Nanobody variants against a Streptomyces acyl carrier protein

The nanobody covers a mostly helical surface of a Streptomyces acyl carrier protein, where exposed leucines lie among serines and acidic side chains.

Target sequence: MTEQGITEQGVTDVLEQLLIAHSPELRDGSASVSPQARLVDLGIDSLELLSLAADIEDAFRIDIDDSDLDTAKTVADLARIVDAASGTGPA

Starting nanobody: QLQLVESGGGLVQAGGSLRLSCTASGSTAVHGWFRQGPGKEREFVAVVGASGSTRYYVDSVKGRFTISRDNAKNTLYLQMNSLKSEDTAVYYCAAKDAADVTRRYWGKGTRVTVSS

Predicted starting complex, target first:
Amino acid sequence: MTEQGITEQGVTDVLEQLLIAHSPELRDGSASVSPQARLVDLGIDSLELLSLAADIEDAFRIDIDDSDLDTAKTVADLARIVDAASGTGPA
Amino acid sequence: QLQLVESGGGLVQAGGSLRLSCTASGSTAVHGWFRQGPGKEREFVAVVGASGSTRYYVDSVKGRFTISRDNAKNTLYLQMNSLKSEDTAVYYCAAKDAADVTRRYWGKGTRVTVSS
Repeated sequence: MTEQGITEQGVTDVLEQLLIAHSPELRDGSASVSPQARLVDLGIDSLELLSLAADIEDAFRIDIDDSDLDTAKTVADLARIVDAASGTGPA
Repeated sequence: QLQLVESGGGLVQAGGSLRLSCTASGSTAVHGWFRQGPGKEREFVAVVGASGSTRYYVDSVKGRFTISRDNAKNTLYLQMNSLKSEDTAVYYCAAKDAADVTRRYWGKGTRVTVSS
């Protein structure tokens, strides 16, 4: 199954592209994408996170729960939210 | 070039209320409020999505502050109730350009002083 990266808390190519679009630090190379990377360290504050979330919903054709976004702190948190909302859920 | 103009700041007693407004020169996507207190870094206060339905707040203002927007008027509001001395800050409006997700715009700020 080609979707194992999402269910394994990995960062998909699509999510990575969206993160780059919303993070000056990723675009200029001063940071790199990793599951442990904190969104705030990528320059993704709450305003930017809401903008990013809208792009994620469109790209993955999902609805992200407001409470999930409120608790998201890392790239891995976003990946889990996308994974859960795509119907892959916990095993 | 998107321009943002804040208004509604002033001097208020602790426990009082103020309503801040931010008028944009055009349509905005995500729109929000930040503040910078004396000797502090600028911090997030509240944000609302383009439709006006999705809203987030910093924990210290939940239940006291309400963000809203009127898209017909290109105006963002912050209703601040039960004000505390720690709410004293310059409040800044910020918005994302709908056409260029890499661009964020800022207003010049409006001062709020809460006296104890």

All structures and binding changes described here are computed predictions, not experimental observations. Residues are numbered sequentially along each chain, without an antibody numbering scheme.

The target's Leu47 and Leu50 sit in the middle of the covered surface, with Asp45, Ser46, Glu48 and Ser51 close by. Each step makes one or more swaps in the template, meaning the best nanobody so far, and is judged against it.

1. The binder takes serine in place of Lys96, which lies against the target's Leu47, Glu48 and Ser51 and forms a salt bridge with Glu48. The predicted effect is strongly negative, and no reliable pose emerges. Serine probably fails to replace both the charge of lysine and the hydrocarbon stem that covers Leu47.

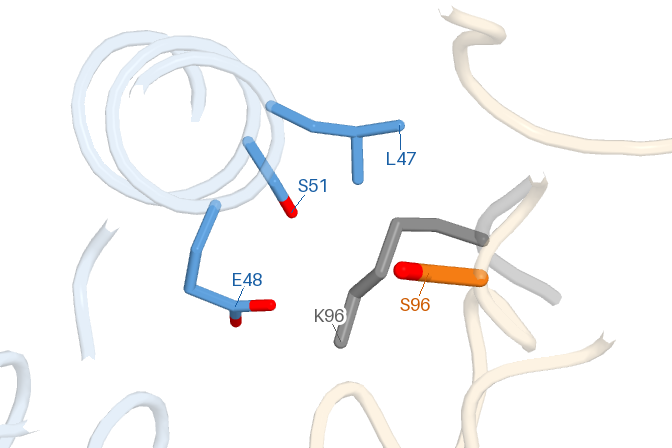
Serine (orange) in place of Lys96 (gray), overlaid on the template's pose, with target Leu47, Glu48 and Ser51 in blue. Here and below, any dashes link polar atoms that lie close in one sampled model; some don't hold up in repeat predictions, and the text doesn't count them.

2. Two swaps come together: alanine in place of Val30 and isoleucine in place of Val48. Val30 rests on the target's Leu47, Leu50 and Ser51, while Val48 only grazes Leu50. The predicted effect is neutral, so the template stays. Ala30 keeps Leu50 and Ser51 but loses Leu47, Ile48 still grazes Leu50, and the binder's Val47 gains target Ser46. A smaller nonpolar group at position 30 seems tolerable, at least in this pairing.

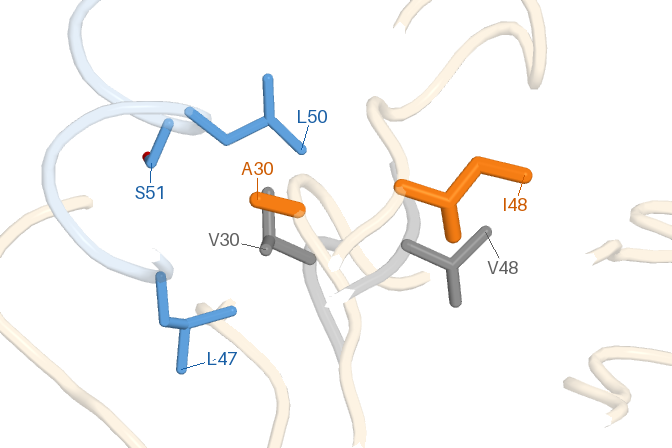
Alanine in place of Val30 and isoleucine in place of Val48, with target Leu47, Leu50 and Ser51.

3. Serine goes in place of Val30, over the target's Leu47, Leu50 and Ser51. This has a large negative predicted effect, and the binder cannot be placed with confidence. Since the similarly small alanine is tolerated in step 2, the likely trouble is a polar hydroxyl buried against leucines.

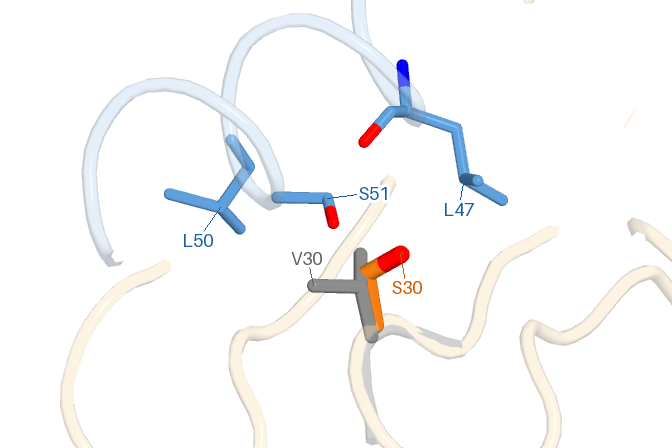
Serine in place of Val30, overlaid on the template's pose beside target Leu47, Leu50 and Ser51.

4. The swap is arginine in place of Thr102, which touches the target's Arg27. The predicted effect is negative. The new contacts are uncertain, but a long, positive side chain beside another arginine could cause repulsion or crowding.

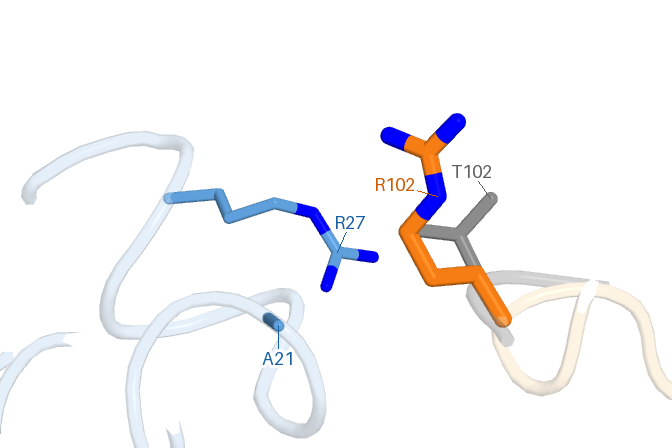
Arginine in place of Thr102, overlaid on the template's pose beside target Ala21 and Arg27.

5. Lysine is tried in place of Tyr56, whose ring lies against the target's Asp66 and Asp70. The predicted effect comes out negative, with no dependable pose. Although lysine complements aspartate in charge, an exposed ion pair may not repay the loss of a broad ring.

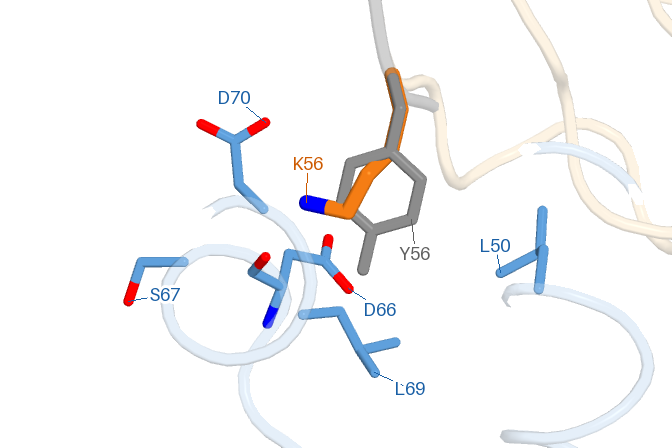
Lysine in place of Tyr56, overlaid on the template's pose near target Asp66, Leu69 and Asp70.

6. The binder takes tryptophan in place of Tyr56, again the neighbour of target Asp66 and Asp70. The predicted effect is positive, and this variant becomes the template. Trp56 settles against the target's Ser46, Leu49, Leu50 and Leu69. Its larger ring system probably helps by shielding these leucines from water.

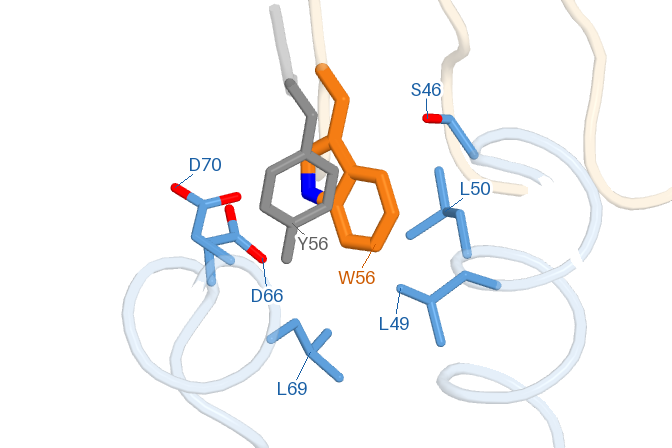
Tryptophan in place of Tyr56, with target Ser46, Leu49, Leu50, Asp66, Leu69 and Asp70.

7. This step puts isoleucine in place of Trp56, phenylalanine in place of Ala94 and aspartate in place of Thr102. On the target, Trp56 covers Ser46, Leu49, Leu50 and Leu69, Ala94 brushes Leu47, and Thr102 meets Ala21 and Arg27. Together they have a strongly negative predicted effect and leave no trustworthy pose. Lost ring surface, crowding and the added charge are all possible causes.

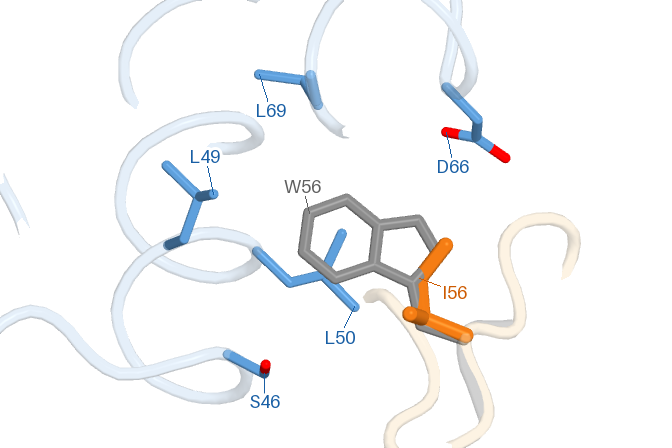
Isoleucine in place of Trp56, overlaid on the template's pose near target Leu49, Leu50 and Leu69.

8. The swaps are leucine in place of Val30, serine in place of Val48 and phenylalanine in place of Gly49. Val30 contacts the target's Leu47, Leu50 and Ser51, and the other two just reach Leu50. The predicted effect is large and negative. No clear pose results; extra bulk near Leu50 or poorer packing within the nanobody could be responsible.

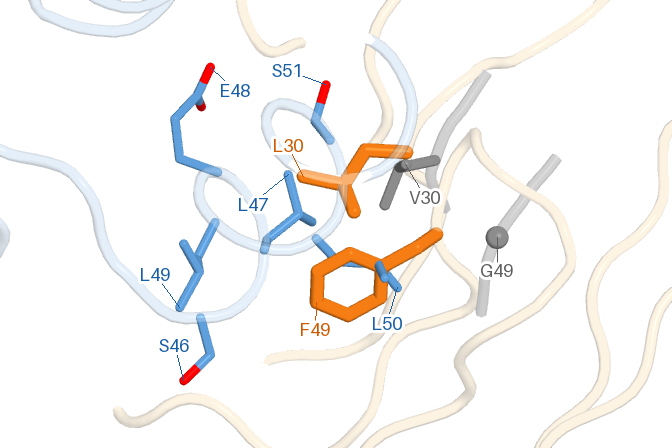
Leucine in place of Val30 and phenylalanine in place of Gly49, overlaid on the template's pose near target Leu47 and Leu50.

9. Isoleucine goes in place of both Val30 and Lys96. Both touch the target's Leu47 and Ser51, with Val30 also on Leu50 and Lys96 paired with Glu48. The predicted effect is strongly negative, and the pose is unresolved. Given step 1, losing lysine may suffice to explain this, so Ile30 cannot be judged separately.

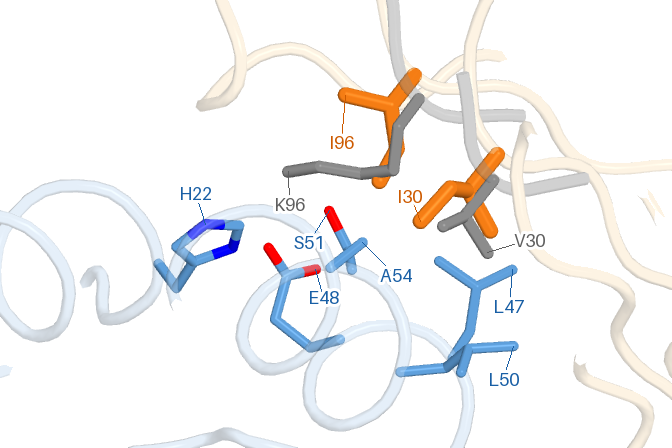
Isoleucine in place of Lys96 and Val30, overlaid on the template's pose near target Leu47, Glu48 and Leu50.

10. Methionine goes in place of His31, and threonine in place of Arg55. Neither original residue keeps a consistent contact with the target. The predicted effect is positive, and both swaps enter the template. Met31 only brushes target Leu47 and Thr55 has no lasting partner, so the contacts do not explain the gain or show which swap matters.

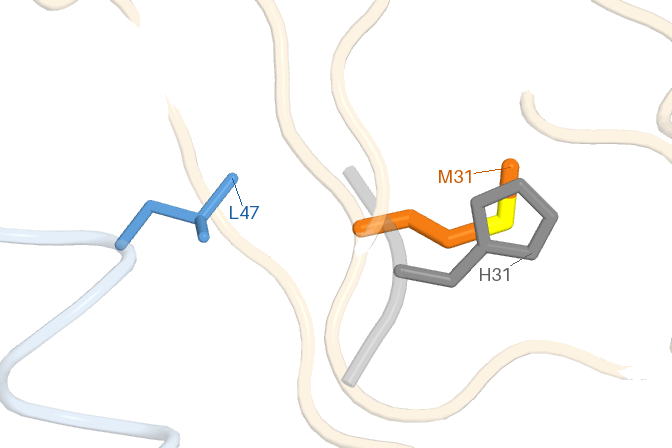
Methionine in place of His31, with target Leu47.

11. Histidine is tried in place of Lys96, the partner of target Glu48 and neighbour of Leu47 and Ser51. A large negative effect is predicted, with no reliable placement. Histidine is shorter and mostly uncharged at neutral pH, so it probably cannot sustain the salt bridge.

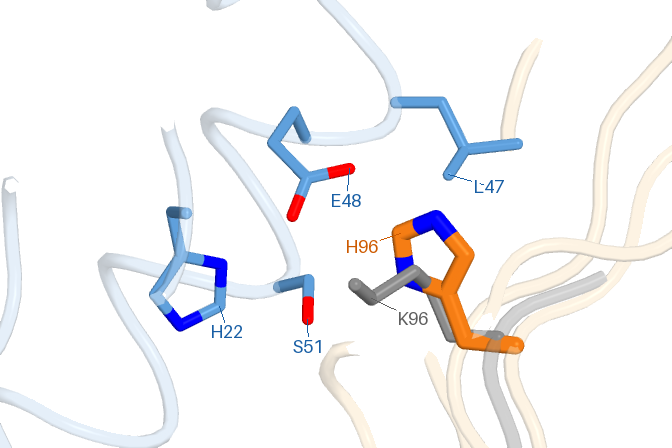
Histidine in place of Lys96, overlaid on the template's pose near target Leu47, Glu48 and Ser51.

12. The binder takes asparagine in place of Arg104, which forms salt bridges with the target's Asp45 and Glu48 and leans on Leu47. The predicted effect is strongly negative, and the complex becomes uncertain. Arginine's broad charged tip can engage two carboxylates at once, a role that a short, neutral amide is unlikely to fill.

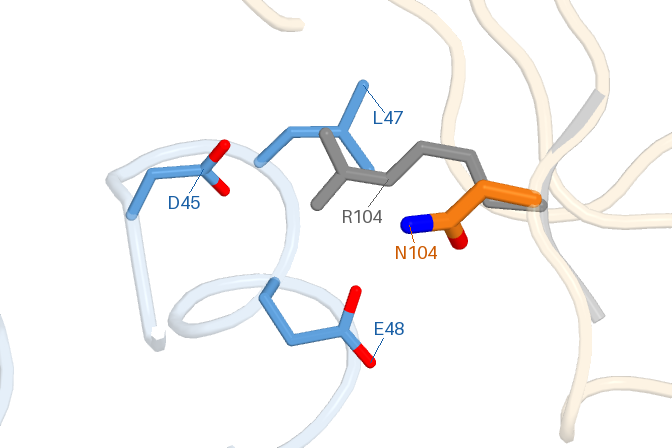
Asparagine in place of Arg104, overlaid on the template's pose beside target Asp45, Leu47 and Glu48.

13. This step combines tyrosine in place of Val47, leucine in place of Ala94 and alanine in place of Lys96. The binder's Val47 sits on the target's Leu47 and Leu50, Ala94 grazes Leu47, and Lys96 meets Leu47, Glu48 and Ser51. The predicted effect is sharply negative, without a credible pose. Removing lysine is again a likely cause, though the two bulkier residues may also crowd Leu47.

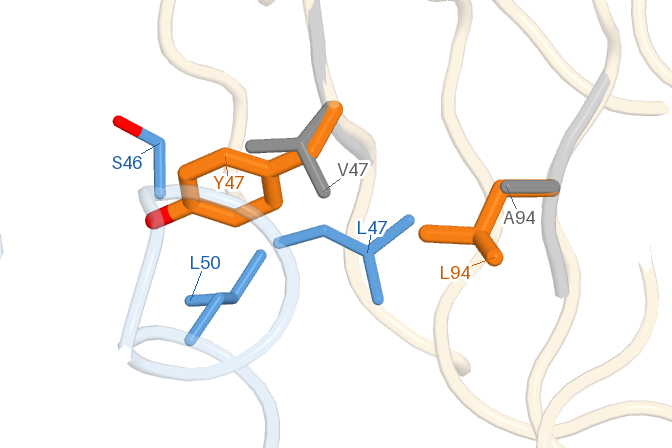
Tyrosine in place of Val47 and leucine in place of Ala94, overlaid on the template's pose beside target Ser46, Leu47 and Leu50.

14. The swaps are glutamate in place of Val47, alanine in place of Trp56 and asparagine in place of Val101. On the target, Val47 touches Leu47 and Leu50, Trp56 covers Ser46, Leu49 and Leu69, and Val101 meets His22. Their joint predicted effect is strongly negative. The new contacts cannot be read with confidence, but stripping nonpolar cover from the leucines while bringing negative charge to an acidic surface is plausibly costly.

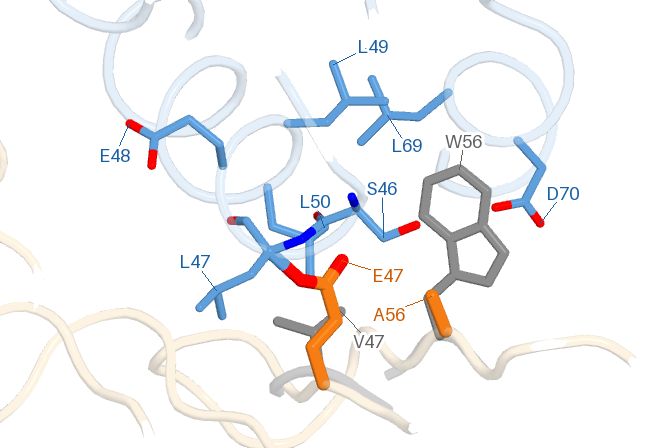
Glutamate in place of Val47 and alanine in place of Trp56, with target Leu47, Leu49, Leu50 and Leu69.

15. The binder takes serine in place of Gly49, isoleucine in place of Thr54 and arginine in place of Val101. Gly49 grazes the target's Leu50, Thr54 rests on it, and Val101 touches His22. The predicted effect is strongly positive, and all three swaps join the template. Arg101 forms salt bridges with target Asp55 and Asp58, lies along Ala54 and Asp55, and makes a backbone hydrogen bond to Ser51. Ile54 touches Asp66 as well as Leu50, while Ser49 only skims Leu50. The binder's Thr102 trades target Arg27 for Ala21 and His22, and Lys96 loses its packing against Glu48 but keeps the salt bridge. The new ion pairs and added nonpolar surface are plausible reasons, although no swap is tested alone.

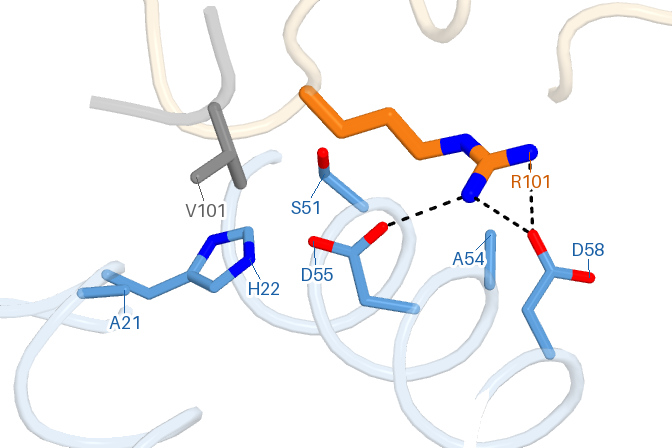
Arginine in place of Val101, with target His22, Ser51, Ala54, Asp55 and Asp58.

16. Alanine goes in place of Val30, and tyrosine in place of Trp56. Val30 contacts the target's Leu47, Leu50 and Ser51, while Trp56 spans Ser46, Leu49, Leu50, Leu69 and Asp70. Here the predicted effect is negative. Ala30 retains only Leu50, and Tyr56 only Asp70. Steps 2 and 6 suggest that the smaller ring is the greater cost, but both positions lose leucine contact.

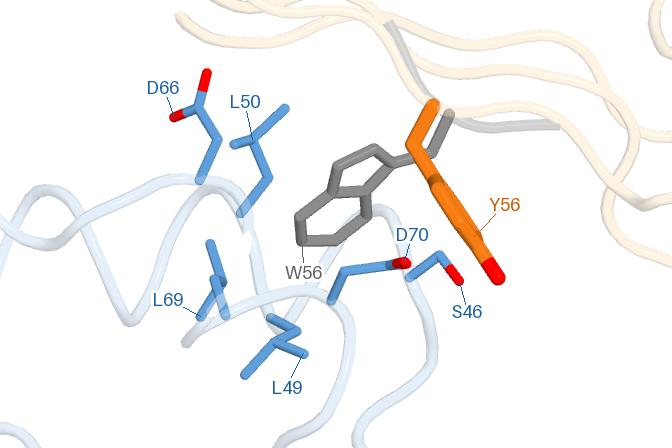
Tyrosine in place of Trp56, with target Ser46, Leu49, Leu50, Leu69 and Asp70.

17. The swap is isoleucine in place of Gly32, which lightly touches the target's Leu47. Its predicted effect is large and negative, and no convincing pose remains. Glycine has no side chain, so a branched replacement probably takes up room needed by Leu47 or by neighbouring binder residues.

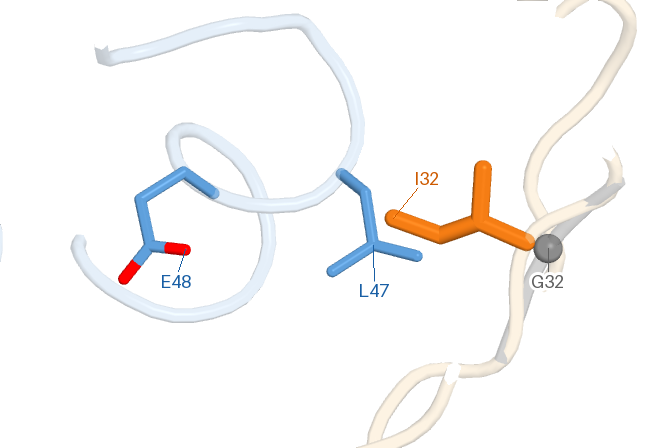
Isoleucine in place of Gly32, overlaid on the template's pose beside target Leu47 and Glu48.

The best design overall is the template from step 15, whose predicted binding is far better than that of the start. It carries Trp56 from step 6, Met31 and Thr55 from step 10, and Ser49, Ile54 and Arg101 from step 15, and its interface is modelled with confidence.

Final nanobody: QLQLVESGGGLVQAGGSLRLSCTASGSTAVMGWFRQGPGKEREFVAVVSASGSITWYVDSVKGRFTISRDNAKNTLYLQMNSLKSEDTAVYYCAAKDAADRTRRYWGKGTRVTVSS

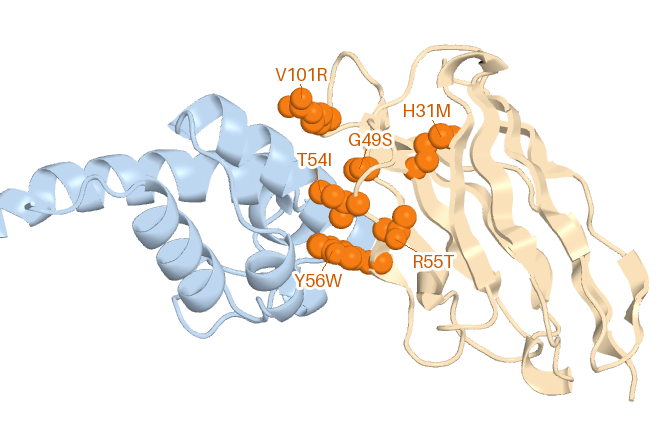
The final complex, with the target pale blue, the binder pale orange and side chains that differ from the start as orange spheres.

Against this target, the predictions favor nonpolar cover for the exposed leucines. The binder's Val30 and Val47 cover Leu47 and Leu50, Phe34 meets Asp45 and Leu47, and Ile54 meets Leu50, with Phe44 alongside on Ser46. Position 56 does best with a large aromatic: tryptophan reaches target Leu49, Leu50 and Leu69.

Around the leucines, the predictions favor long, positive side chains facing particular acids. The binder's Lys96 pairs with Glu48 and Arg104 with Asp45 and Glu48, and neither tolerates the replacements tried. Arg101 adds pairs with Asp55 and Asp58, though its benefit is inferred from a combined step.

The predictions argue against shortening and neutralizing binder positions 96 and 104, and against a polar serine at 30 or bulk at 32. Positive charge also needs the proper setting, since lysine at 56 and arginine at 102 both weaken predicted binding despite the acidity of the target.